User: The target is the ribosomal processing cysteine protease Prp from Ruminococcus sp.: MIKAEFFLKNSRFSGFRISGHSGYSDEGSDIVCASVSSAAMLTANMITDDFRIDASVSAENKILELKTKNIPDDSPAYRIINALYSHLDFIEQEYGDFITLRIIDNTEV

The starting binder is a nanobody: QVQLVEYGGGSVQAGGYLRLSCVASGSTYEIIYMGWYRQAPGKERELVASIRHKGDKTYADSVKGRFTISRDNAKNTVYLQMNSLKPEDTAVYYCAALYPDRDGTLYWGQGTQVTVSS

Predicted complex (target, then binder):
């Protein structure tokens, strides 16, 4: 099962972490894994390359993670992450046995 | 224009119960995430419970087994049933929501006071 975790910080999206395997089909023909990976990588590239938000991106051991630092208040990055969440939420509606979404809000001290 | 309004706050003795509700308006899109947060005097606002539009729920460890979150999607309303209340639960309780067509930020209600006397 794919785990798609979305992080909130200061009441706003700050990043995401995609981990695990869907188990829908074999590697190379798994449309759930391919759809999630493609959408997540596009989102990460937009945030880092197009909008030049200070962020770390890692894609090791089949864990894709985007961690942003200080996103400007008017930045489109928040809306872009929200769009990824909504898109993966739609995939979960069809493939709920293979992907689960979670919002993680660790309220800061 | 998004608006969230909390109802059901008040004063109760320790061991008592209250039920909060939060009514969301101003959007035609289904709210993807709603949560109850609380803030005691001199403390940071903390997540108490949350629910996704699909019914997936989370709870803070301090309220597990005592509080129950639920939602009525037809009314864009979320509820927090608070049982076995303790004086430590005294706080202003806020409703918050994320919308699929908005800017990736939580929208907040005005808050409702909950006071638990020993």
């Amino acid at each position: 099962m794919i785990k798609a975790e979305f992080f909130l910080k200061n009441s706003r999206f700050s990043g995401f972490r995609i981990s695990g395997h869907s188990g829908y089909s074999d590697e190379g023909s798994d449309i759930v894994c391919a759809s999630v990976s493609s959408a997540a990588m596009l989102t990460a590239n937009m945030i880092t390359d197009d909008f030049r938000i200070d962020a770390s991106v890692s894609a090791e051991n089949k864990i894709l993670e985007l961690k942003t630092k200080n996103i400007p208040d008017d930045s489109p990055a928040y809306r872009i992450i929200n769009a990824l969440y909504s898109h993966l939420d739609f995939i979960e509606q069809e493939y709920g046995d293979f992907i689960t979404l979670r919002i993680i809000d660790n309220t800061e001290v | 224009q998004v608006q969230l309004v909390e109802y059901g706050g008040g004063s109760v003795q320790a061991g008592g119960y209250l039920r909060l509700s939060c009514v969301a308006s101003g959007s035609t899109y289904e709210i993807i995430y709603m949560g109850w947060y609380r803030q005691a005097p001199g403390k940071e606002r903390e997540l108490v419970a949350s629910i996704r539009h699909k019914g997936d729920k989370t709870y803070a460890d301090s309220v597990k087994g005592r509080f129950t979150i639920s939602r009525d999607n037809a009314k864009n309303t979320v509820y927090l049933q608070m049982n076995s209340l303790k004086p430590e639960d005294t706080a202003v309780y806020y409703c918050a929501a994320l919308y699929p067509d908005r800017d990736g930020t939580l929208y907040w209600g005005q808050g409702t006071q909950v006071t638990v006397s020993s």

Where do they meet?

Expert: The site spans the target's helical Y78, R79, N82, Y85, D89, E92 and Q93, strand residues L8, R12, F13, T100 to I103 and D105, and loop residue S11. The binder's CDR3 lies along S11 to F13 and N82, while CDR2 faces the acidic D89 and E92. Numbering is sequential along each chain, without an antibody scheme. All structures and effects on binding here are computed predictions, not measurements.

User: Evaluate the effect of D103L with T105S on affinity.

Expert: Predicted affinity falls sharply, and the start remains the working design. In CDR3, D103 grazes the target's R12, Y78 and R79, and T105 rests against R12. The mutations remove a charge and a methyl group, but the variant cannot be placed reliably, so the cause is unclear.

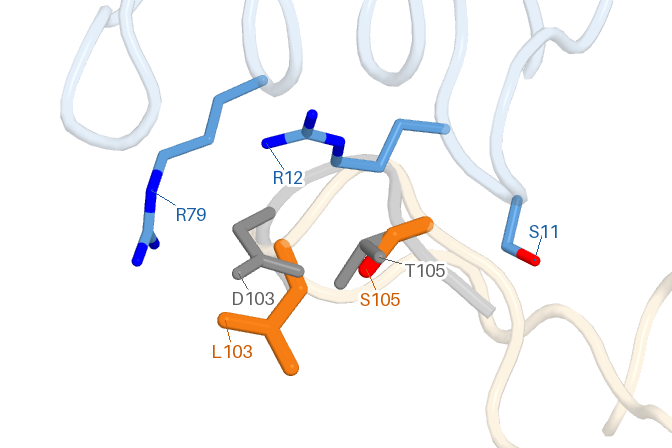
D103L and T105S near target S11, R12 and R79, with old side chains gray, new ones orange and target residues blue. Only one of the repeated predictions is pictured each time, with dashes for its possible hydrogen bonds; the text follows the consensus of the predictions, so the two can differ.

User: Classify L106H as affinity-enhancing, affinity-reducing or neutral.

Expert: Strongly affinity-reducing, by prediction. L106 in CDR3 nestles against the target's L8 and S11 and makes a backbone hydrogen bond with S11. Histidine yields no dependable complex, perhaps because a polar ring suits the greasy L8 poorly.

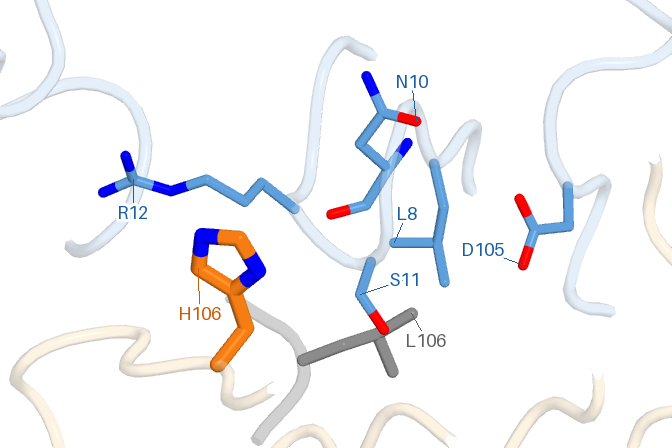
L106H near target L8, S11 and R12.

User: True or false: G104N with L106V would outperform the working design.

Expert: False, it is expected to underperform badly. G104 in CDR3 pairs its backbone with the target's F13. Asparagine adds bulk there while valine shortens the reach toward L8. Either could explain why no convincing pose emerges.

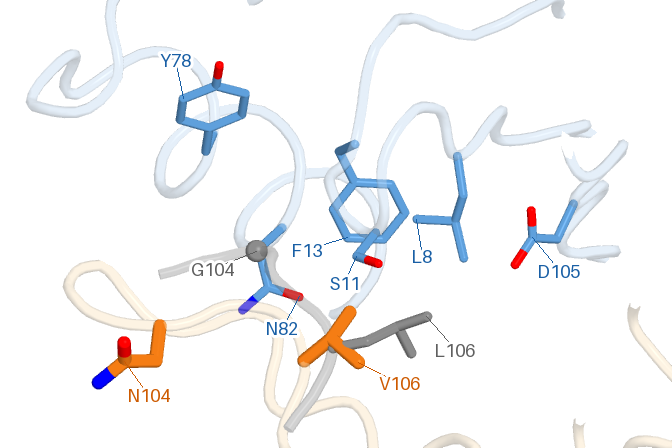
G104N and L106V overlaid on the earlier pose, near target L8, S11 and F13.

User: Is binding better after G104P, or not?

Expert: Better, as modelled, so this becomes the working design. Proline has no amide hydrogen to donate, and the backbone bond to the target's F13 goes, but its ring settles against F13 and N82. The binder's D103 gains a salt bridge to target R12, though its Y99 and D101 lose backbone bonds. Added packing and a stiffer loop plausibly outweigh the losses.

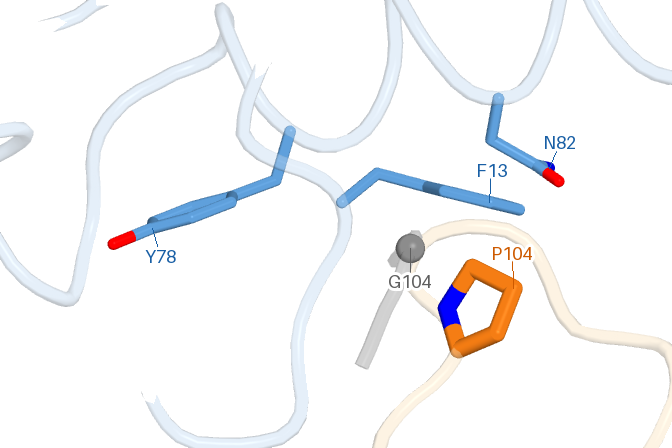
G104P near target F13, Y78 and N82.

User: Explain whether I31V with R102P gains or loses affinity.

Expert: It gains predicted affinity, and both mutations are kept. The binder's R102 in CDR3 holds a positive charge beside the target's R79. Proline removes that repulsion and moves the backbone hydrogen bond from N82 to R79, which also gains a salt bridge with binder D101. Position 31 in CDR1 makes no lasting contact either way, so R102P is the likelier cause, though it is not tested alone.

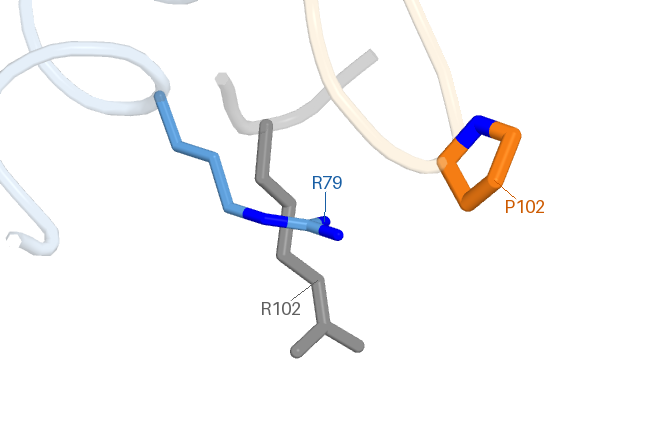
R102P near target R79, with the old binder overlaid on the new pose.

User: How does P104R change affinity?

Expert: It probably lowers it greatly. P104 now sits among the target's F13, Y78, R79 and N82. Arginine gives no trustworthy pose, and may be too long for this niche and repelled by R79.

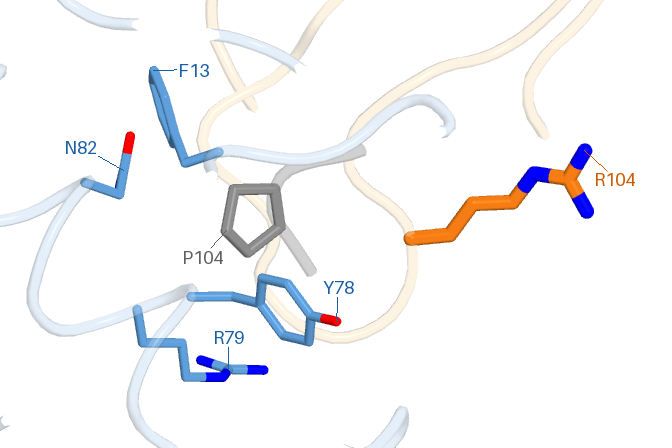
P104R overlaid on the earlier pose, near target F13, Y78, R79 and N82.

User: Evaluate the effect of P104G.

Expert: Computed affinity drops steeply. Glycine only brushes the target's S11, R12, F13 and N82, and contacts shift as far away as CDR2. This reversal supports the idea that the proline ring fills the niche and steadies the loop.

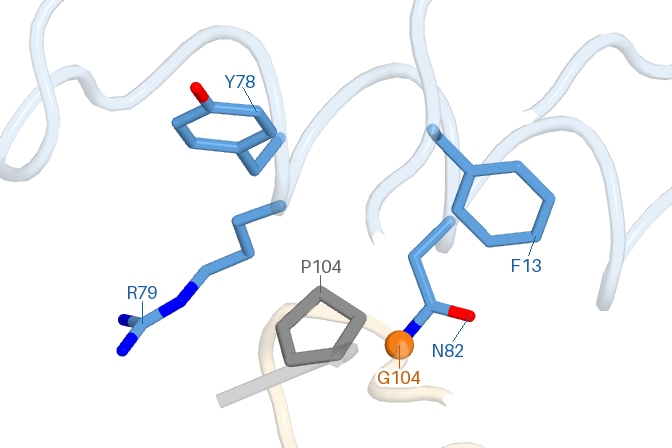
P104G near target F13, Y78, R79 and N82.

User: Classify the variant with Y33I, T58Y and L98F.

Expert: Markedly affinity-reducing, as predicted. In CDR1, Y33I keeps the target's I103 but loses L8. In CDR2, Y58 leans on target R102, and in CDR3, F98 extends the contact with F13 to L8 and I103. However, the binder's Y37 and R52 lose hydrogen bonds to target D105 and Y85. The new bulk may displace those anchors, but no single mutation can be blamed.

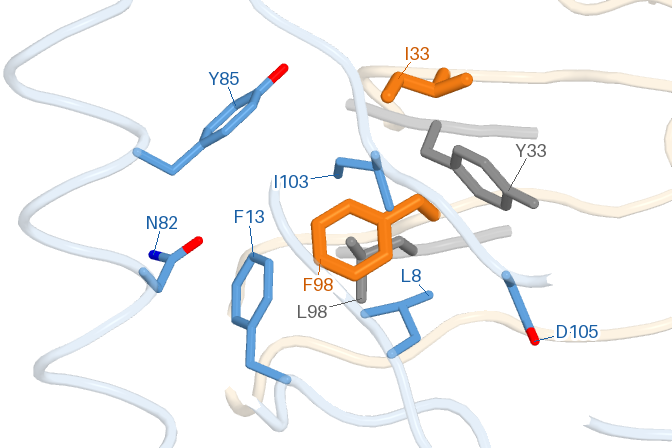
Y33I and L98F near target L8, F13 and I103.

User: True or false: P100L with P104G would beat the working design.

Expert: False, it is predicted to fall far short, with no reliable pose. In CDR3, P100's backbone bonds to the target's N82 and P104 fills the niche by F13. P104G is very costly alone, so this says little about leucine.

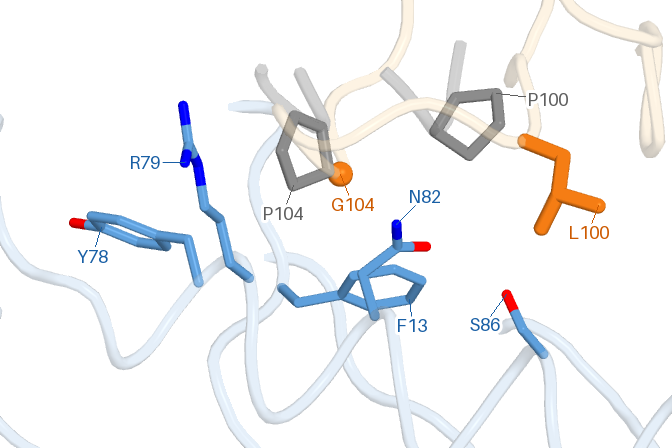
P100L and P104G near target F13, N82 and S86.

User: Is binding better after T105W?

Expert: No, it is modelled as worse. T105 now hydrogen-bonds to the backbone of the target's S11. Tryptophan instead lies against R12, and binder D103 loses its salt bridge to that arginine, possibly through crowding.

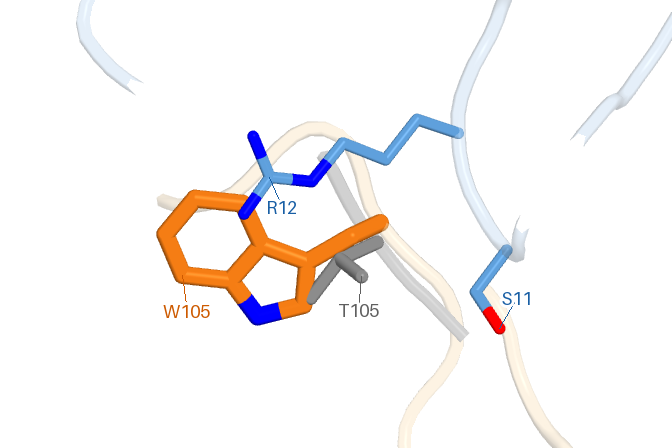
T105W near target S11 and R12.

User: Does L98I gain or lose affinity, and why?

Expert: It loses affinity in the prediction. The side chain trades the target's F13 for L8, and the binder's P100 and D101 lose their links to N82 and R79. Branching closer to the backbone may nudge CDR3 out of position.

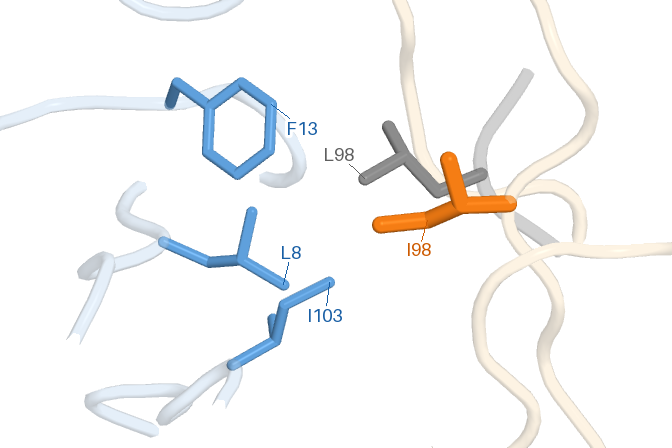
L98I near target L8, F13 and I103.

User: How does Y33H with R52I change affinity?

Expert: It likely lowers it severely, and no credible complex is found. Y33 covers the target's L8 and I103. R52 in CDR2 forms salt bridges with target D89 and E92 and hydrogen bonds to Y85 and the L101 backbone. Isoleucine can do none of that, making it the natural suspect, though histidine may contribute.

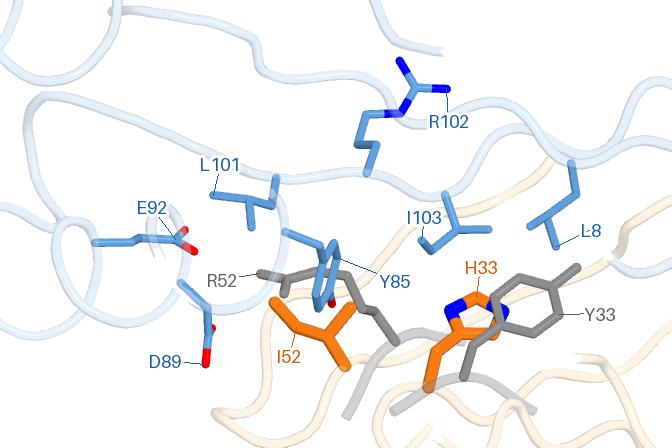
Y33H and R52I near target L8, Y85, D89, E92 and I103.

User: Evaluate K54T, P104Q and T105W together.

Expert: Expected affinity decreases greatly, and the pose is unresolved. Threonine cannot replace the salt bridges from K54 in CDR2 to the target's D89 and E92. The variant also gives up the proline beside F13 and includes T105W, already unfavorable alone. Their shares cannot be separated.

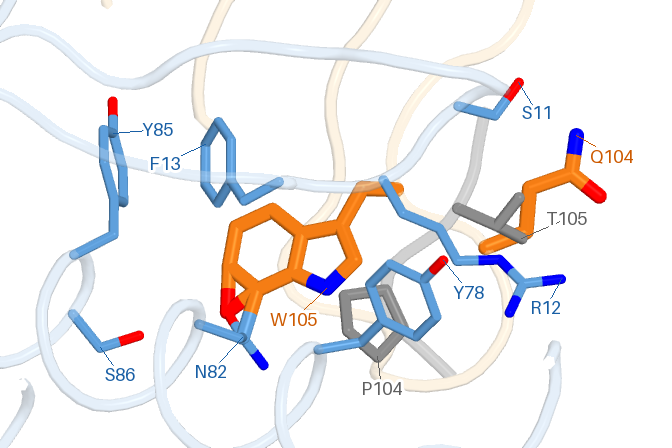
P104Q and T105W near target S11, R12, F13 and N82.

User: Classify P100I, D101S and P102E as a set.

Expert: Affinity-reducing, by the computation. I100 reaches the target's Y85 and S86 but drops the backbone bond to N82. S101 loses the salt bridge to R79, and E102 loses the backbone bond to it and finds no steady partner. Letting go of R79 may be the main cost.

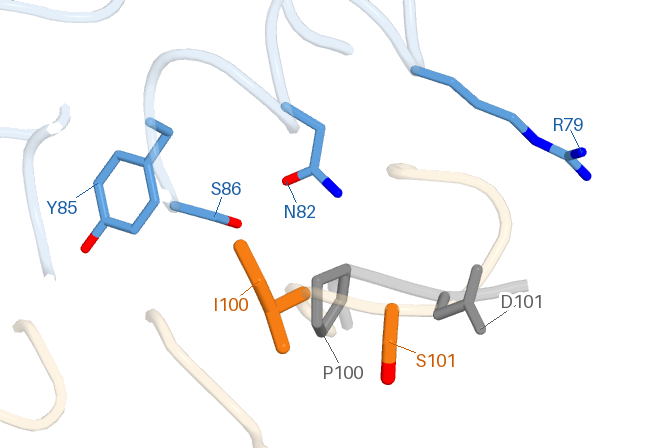
P100I and D101S near target R79, N82, Y85 and S86.

User: True or false: H53D, D56Q and K57I together would outperform the working design.

Expert: True, as predicted, and all three CDR2 mutations carry forward. D56Q removes a negative charge near the target's E92, hydrogen-bonds to its T100 and rests against its R102. I57 bonds to that arginine through its own backbone. H53D swaps a hydrogen bond to target D89 for a like-charge pairing, which looks unfavorable. The gains along the strand may outweigh it, but no mutation is isolated.

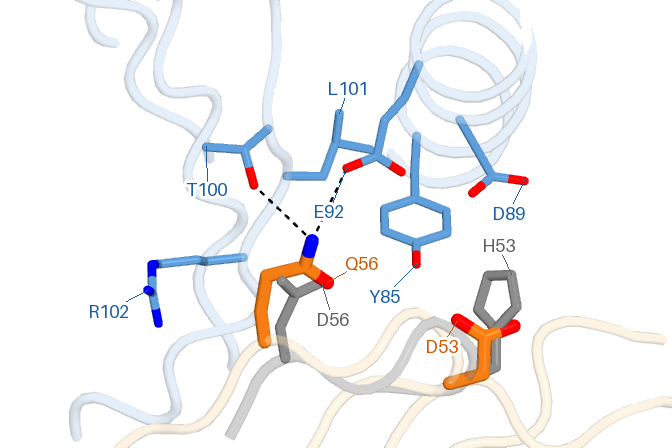
H53D and D56Q near target D89, E92, T100 and R102.

User: Is binding better after T105Y?

Expert: Not better; it is predicted to be about the same, so threonine stays. Tyrosine exchanges the hydrogen bond to the target's S11 for contact with S11 and R12. Unlike tryptophan earlier, it spares the salt bridge from binder D103, which may explain the difference.

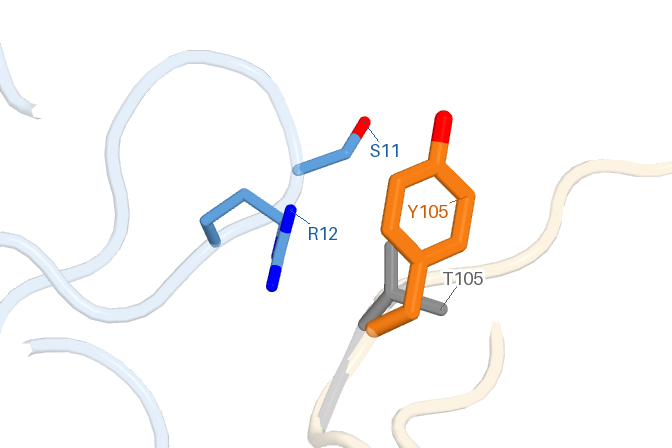
T105Y near target S11 and R12.

User: Explain whether P100L gains or loses affinity.

Expert: Neither; modelled affinity is roughly conserved, and proline stays. Leucine lies against the target's Y85 and gives up the backbone bond to N82. The binder's D101 and P102 bond to N82 instead, apparently offsetting this and other losses along CDR3.

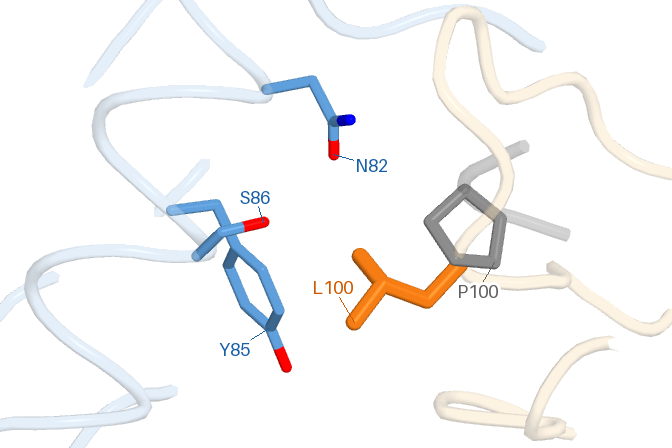
P100L near target N82, Y85 and S86.

User: How does P104Q change affinity?

Expert: It probably lowers it. Glutamine keeps the target's F13 and N82 but loses Y78, R79 and proline's backbone bond to R12. The binder's P100 and P102 lose their backbone bonds too, suggesting that P104 organizes the loop.

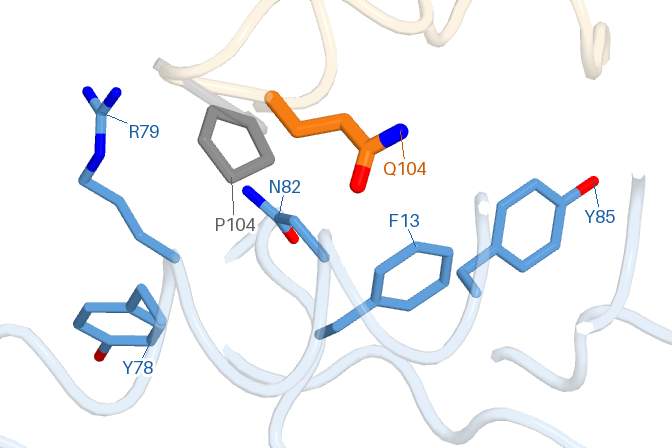
P104Q near target F13, Y78, R79 and N82.

User: Evaluate the effect of L98T.

Expert: Predicted affinity decreases drastically, with no believable pose. Threonine is shorter and more polar than the leucine touching the target's F13. Like isoleucine, it branches near the backbone, and it probably cannot preserve that contact.

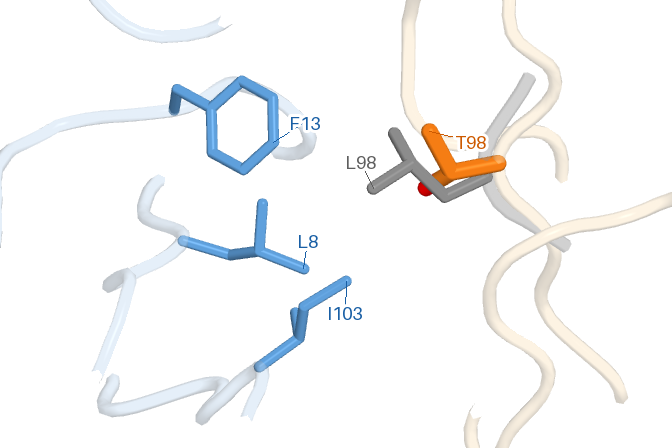
L98T overlaid on the earlier pose, near target L8, F13 and I103.

User: Which design is best overall?

Expert: The one carrying I31V, H53D, D56Q, K57I, R102P and G104P has a confidently modelled interface and is predicted to bind far better than the start: QVQLVEYGGGSVQAGGYLRLSCVASGSTYEVIYMGWYRQAPGKERELVASIRDKGQITYADSVKGRFTISRDNAKNTVYLQMNSLKPEDTAVYYCAALYPDPDPTLYWGQGTQVTVSS

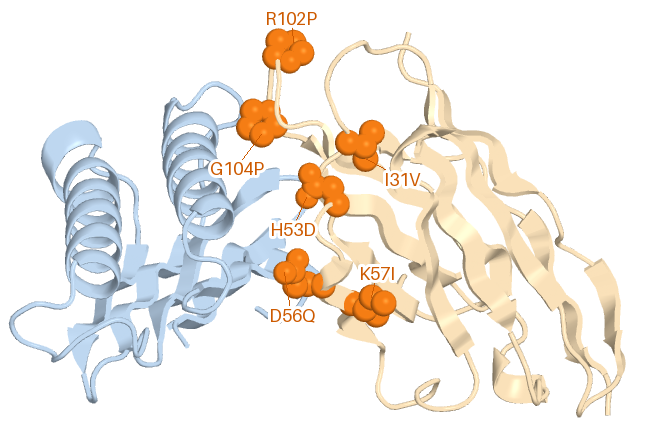
The final complex, with the target pale blue, the binder pale orange and side chains that differ from the start as orange spheres.

User: What does this target want from a binder?

Expert: The predictions favor a compact, stiff CDR3, with proline at 104 among the target's F13, Y78, R79 and N82. They favor leucine at 98 against F13 and at 106 against L8 and S11. Acidic binder residues at 101 and 103 and proline at 102 appear to suit the target's R79 and R12. Position 100 tolerates leucine, and 105 tyrosine, without predicted gain.

Outside CDR3, they favor keeping Y33 over the target's L8 and I103, positive R52 and K54 facing D89 and E92, and neutral Q56 and I57 along target T100 and R102, although that evidence comes from combined mutations.

They disfavor glycine or long polar side chains at 104, isoleucine or threonine at 98, histidine at 106, tryptophan at 105 and, probably, positive charge beside the target's R79.